Scientist: The starting design is a nanobody against a 2Fe-2S ferredoxin from Bacteroidota.

The target sequence is: MRELHDTCPWVIMICEGSKCSRLQKDLRRTFKSELKERGLKREVELVEMECTSRCKQGPVIAIQPANLWLGEVRETNVPQIIDEMFREEPA

The nanobody sequence is: QVQLVESGGGLVQPRGSLRLSCAASGFTGSYFAASWYRQAPGKEREMVSTIRVLRDRTNYSDSVKGRFTISRDNAKNTVYLHMNSLKPEDTAVYYCNARILFQNPWGQGTQVTVSS

How does it sit?

Colleague: Numbering sequentially along each chain, not by an antibody scheme, CDR1's F32 lies against target W10, A66, L68, E84 and M85. CDR2 covers the target's W10 and P65, while CDR3 reaches its helix around I81 and the loop beyond. These structures and all the outcomes are computed predictions, with no binding measured.

Scientist: The first trial is F32→W/R99→Q. Binder F32 occupies that patch, and R99 in CDR3 hydrogen-bonds to the backbone of target E84 and R87 and salt-bridges E89. Is the predicted effect on affinity positive, negative, or null?

Colleague: Negative, with no reliable placement. Tryptophan may crowd the patch and glutamine lacks the charge, but either could be responsible.

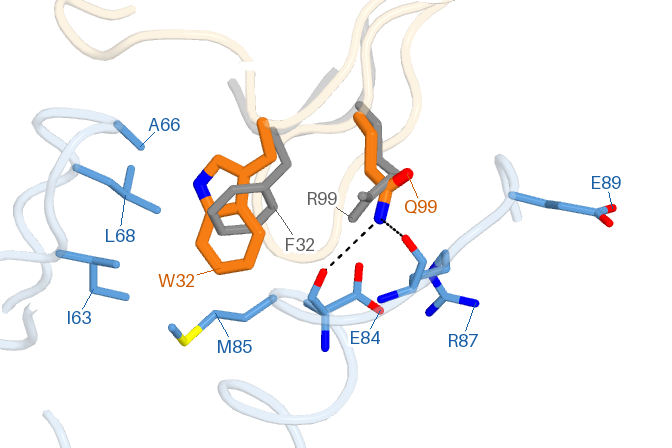
F32→W/R99→Q near target A66, M85 and E89, with old side chains gray, new ones orange and target residues blue. Each close-up shows one of several predicted models, with close polar atoms joined by dashes; some don't hold up in repeat predictions, and the text doesn't count them.

Scientist: L101→I/F102→Y changes CDR3, where leucine touches target L68, L70, I81 and E84, and phenylalanine target Q80 and E84. How does modelled binding stack up against the start?

Colleague: Behind it. The pose is uncertain, so contacts cannot explain why such conservative swaps lose.

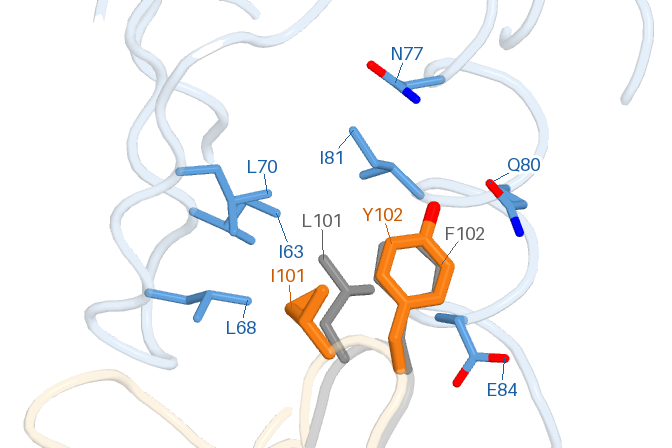
L101→I/F102→Y overlaid on the earlier pose, near target L70, Q80 and I81.

Scientist: In CDR2, V53→G/R55→Y replaces a valine against target W10, P65 and A66 and an arginine grazing target P9. Is it predicted to bind better or worse?

Colleague: Worse, without a settled pose. Glycine may give up useful packing, though its effect isn't isolated.

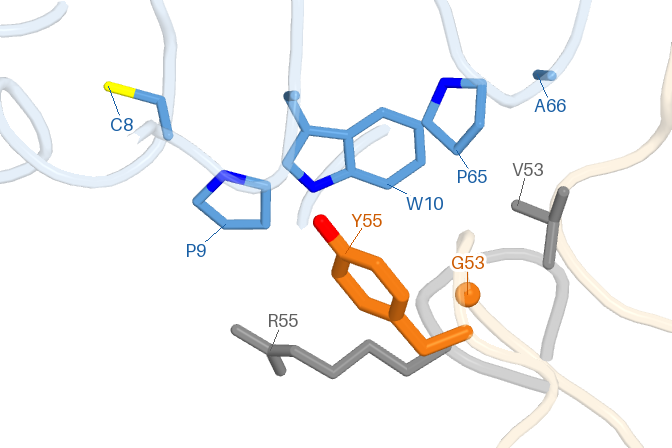
V53→G/R55→Y overlaid on the earlier pose, near target P9, W10 and P65.

Scientist: V53→L changes only that valine. Does it retain less predicted affinity?

Colleague: No, it is predicted to hold more, and becomes the working design. Leucine touches the same residues, and binder S30 gains a backbone-to-backbone hydrogen bond with target A66. The longer side chain probably fills this nonpolar patch better.

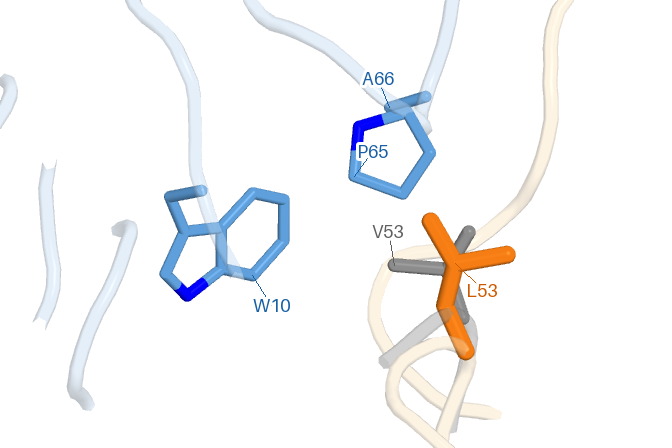
V53→L beside target W10, P65 and A66.

Scientist: R52→L/L53→Y/R99→L replaces that leucine and the arginines salt-bridging target E88 and E89. Does it hurt predicted binding?

Colleague: Yes, badly, and no dependable pose emerges. Removing positive charges facing an acidic loop is a plausible cause, as is tyrosine's bulk.

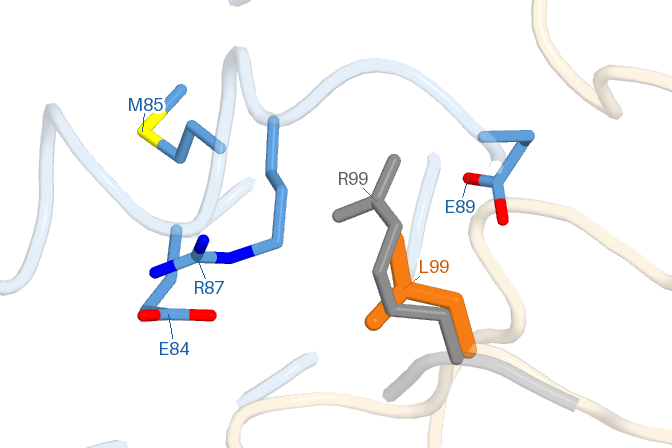
R99→L overlaid on the earlier pose, near target E84, R87 and E89.

Scientist: I100→E changes a CDR3 residue with no lasting target contact. What is the expected effect on affinity?

Colleague: Strongly negative. The binder cannot be placed reliably, and the contacts offer no explanation.

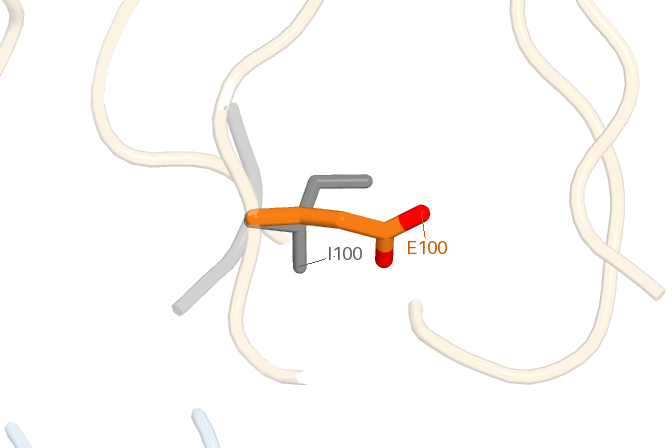
I100→E overlaid on the earlier pose, with no target residue close enough to draw.

Scientist: L53→R/F102→A replaces the leucine on target W10, P65 and A66 and the ring on target Q80, I81 and E84. How does predicted binding compare?

Colleague: It falls behind the working design, with an uncertain pose. Both swaps remove hydrophobic side chains, which may cost packing.

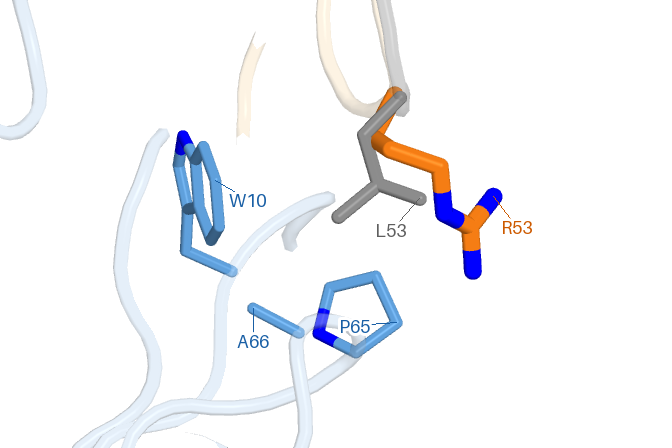
L53→R overlaid on the earlier pose, near target W10, P65 and A66.

Scientist: In S30→T/L54→P/R57→K, the serine bonds to target A66, the leucine rests on target P9, W10 and P65, and the arginine has no steady partner. Better or worse predicted binding?

Colleague: Better, and all three carry forward. Threonine and proline keep the old contacts, and lysine has no steady partner here. Binder F32 gains target I63, and binder R52 hydrogen-bonds to the backbone of target M85 and R87. Proline may stiffen CDR2 helpfully, but no single swap can be credited.

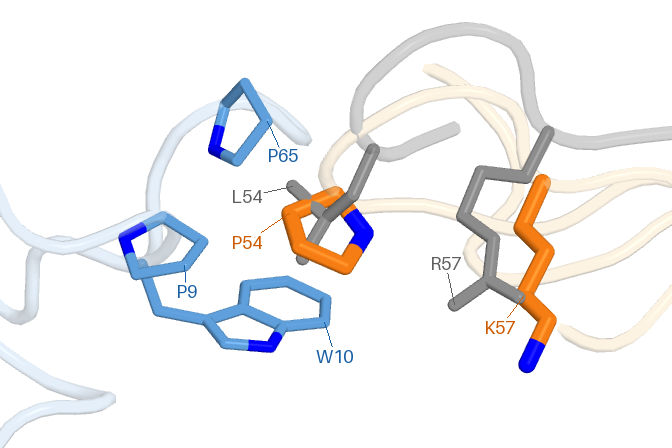
L54→P/R57→K with target P9, W10 and P65.

Scientist: A34→M/I100→E changes two residues without stable target contacts. Does it retain less modelled affinity?

Colleague: No, the prediction is more, and both join the working design. M34 has no steady contact, and E100 grazes target L68. Binder L101 gains target I81, binder F102 trades target Q80 and E84 for L70, and binder F32 loses target I63. Since I100→E alone loses heavily, its effect seems to depend on methionine or the intervening swaps.

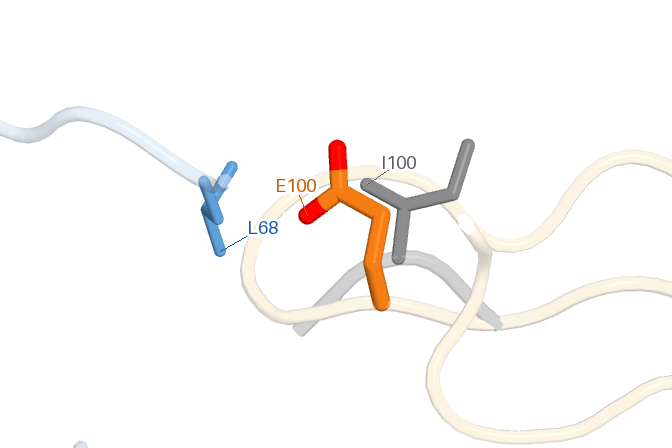
I100→E beside target L68.

Scientist: E100→L replaces that glutamate at the edge of target L68. Does it hurt predicted binding?

Colleague: Yes. Leucine only brushes target E84, and binder L101 and F102 lose target I81 and L70, respectively. Position 100 may act by arranging its neighbors.

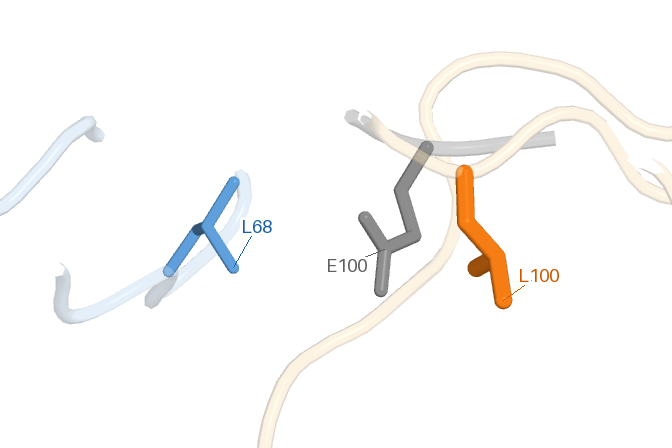
E100→L beside target L68.

Scientist: Y31→F/Q103→L alters CDR1 and CDR3 residues that don't consistently touch the target. Is the computed effect on affinity positive, negative, or null?

Colleague: Positive, so both are kept. Neither new residue makes a steady contact, leaving the gain unexplained.

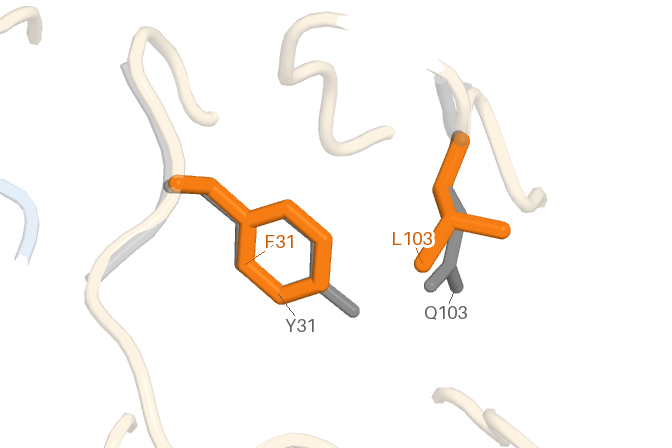
Y31→F/Q103→L, with no target residue close enough to draw.

Scientist: Take P54→F/R99→W/L101→V. Proline touches target P9 and W10, arginine salt-bridges target E84 and E89, and leucine lies on target L70, Q80, I81 and E84. How does predicted binding stack up?

Colleague: Far behind, with no trustworthy pose. Large rings may not fit, and losing the salt bridges may add to the cost.

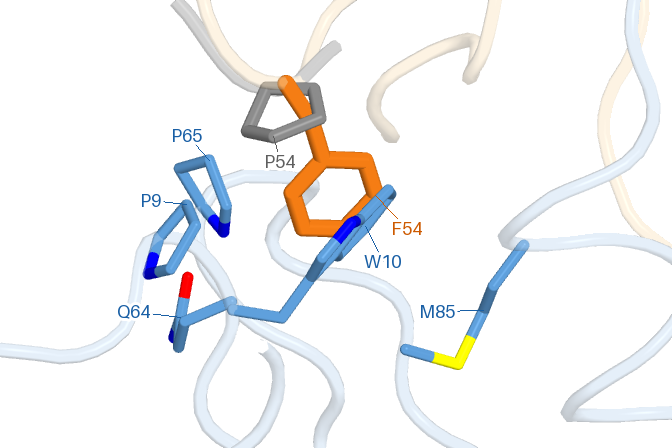
P54→F overlaid on the earlier pose, near target P9, W10 and P65.

Scientist: R99→H changes only that arginine, with its salt bridges and backbone hydrogen bonds. Is it expected to bind better or worse?

Colleague: Worse than the working design. Histidine hydrogen-bonds to target R87 and E89 but forms no salt bridge, and binder A33 loses target E89. Shorter and mostly neutral, it probably serves this acidic site less well.

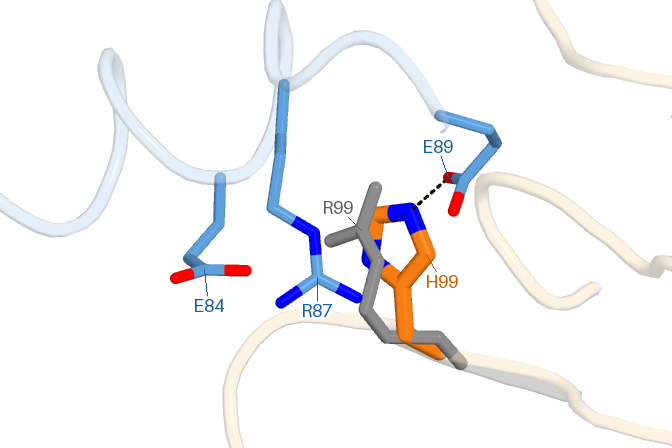
R99→H beside target E84, R87 and E89.

Scientist: L101→N replaces the leucine against target L70 and the helix. Does it retain less predicted affinity?

Colleague: No, about the same, and the working design keeps leucine. Asparagine hydrogen-bonds to target Q80 and still touches E84, so polar bonds may offset the lost packing.

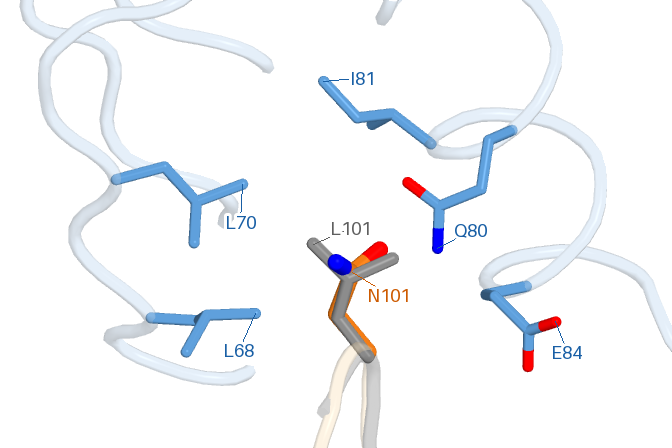
L101→N near target L70, Q80, I81 and E84.

Scientist: L53→P/E100→W replaces the leucine on target W10, P65 and A66 and the glutamate skimming target L68. Does it hurt modelled binding?

Colleague: Yes. Tryptophan meets target A66 and L68, bonding to A66's backbone, but proline scarcely reaches target W10, and binder T30 shifts from target A66 to P65. The new contacts apparently don't repay those lost.

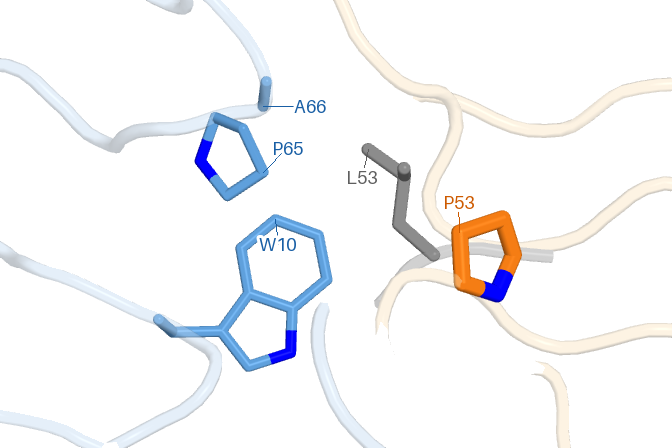
L53→P near target W10, P65 and A66.

Scientist: In G29→D/L53→F/R55→Y, glycine grazes target A66 and N67, leucine covers that same patch, and arginine rests on target P9. What is the predicted effect on affinity?

Colleague: Strongly negative. Aspartate brushes target A66 and tyrosine keeps P9, but phenylalanine hardly meets W10. Binder T30 and F32 both lose target A66, suggesting that the swaps together unseat CDR1.

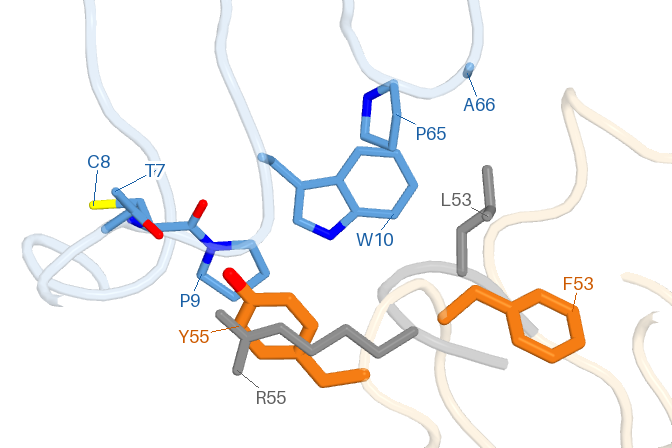
L53→F/R55→Y near target P9, W10, P65 and A66.

Scientist: R52→Y/R55→M replaces one arginine bonded to the backbone of target M85 and R87 and another on target P9. Where does predicted binding stand?

Colleague: Behind the working design. Tyrosine lies against target E88 and E89, bonding to the latter's backbone, and methionine keeps P9. However, binder L53 loses target W10 and P65, so CDR2 may have shifted.

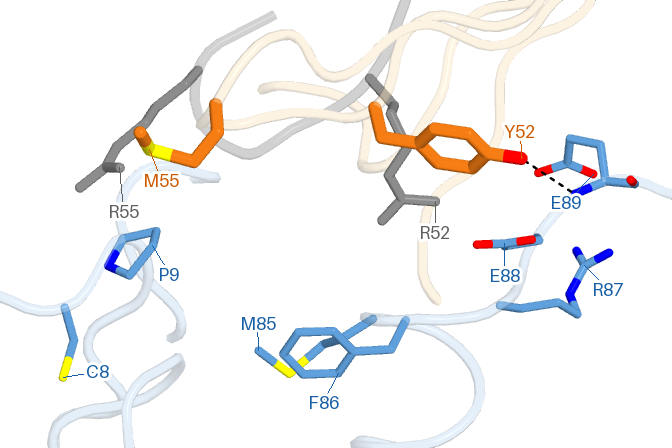
R52→Y/R55→M near target P9, M85, R87 and E89.

Scientist: Which design is best overall?

Colleague: The one carrying S30→T/Y31→F/A34→M/V53→L/L54→P/R57→K/I100→E/Q103→L. It is predicted to bind far better than the start, with a confidently modelled interface in which binder K57 salt-bridges target E88.

Its sequence is: QVQLVESGGGLVQPRGSLRLSCAASGFTGTFFAMSWYRQAPGKEREMVSTIRLPRDKTNYSDSVKGRFTISRDNAKNTVYLHMNSLKPEDTAVYYCNARELFLNPWGQGTQVTVSS

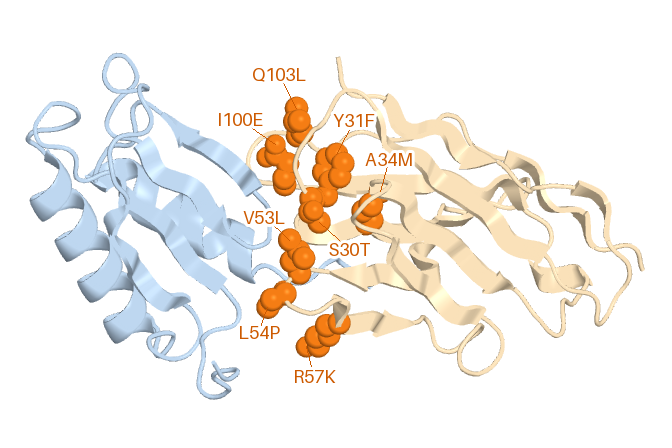
The final complex, with the target pale blue, the binder pale orange and side chains that differ from the start as orange spheres.

Scientist: What does this target want from a binder?

Colleague: The predictions favor nonpolar cover for the patch around target W10, P65 and A66, supplied by binder F32, L53 and P54, with binder T30 bonding backbone to backbone alongside. At binder position 53, leucine beats valine, while variants with glycine, proline, arginine or an aromatic all lose, though always with other swaps present.

They also favor positive side chains along the target's acidic end. Binder R99 pairs with target E84 and E89, and binder R52 holds the nearby backbone. Every variant replacing either loses, although only R99 is changed alone.

Against the target's helix, binder position 101 accepts leucine or a hydrogen-bonding asparagine. Next door, glutamate beats leucine at 100, but its value depends on the surrounding sequence. Above all, the predictions favor keeping both arginines and avoiding changes that pull the binder off target W10 and A66.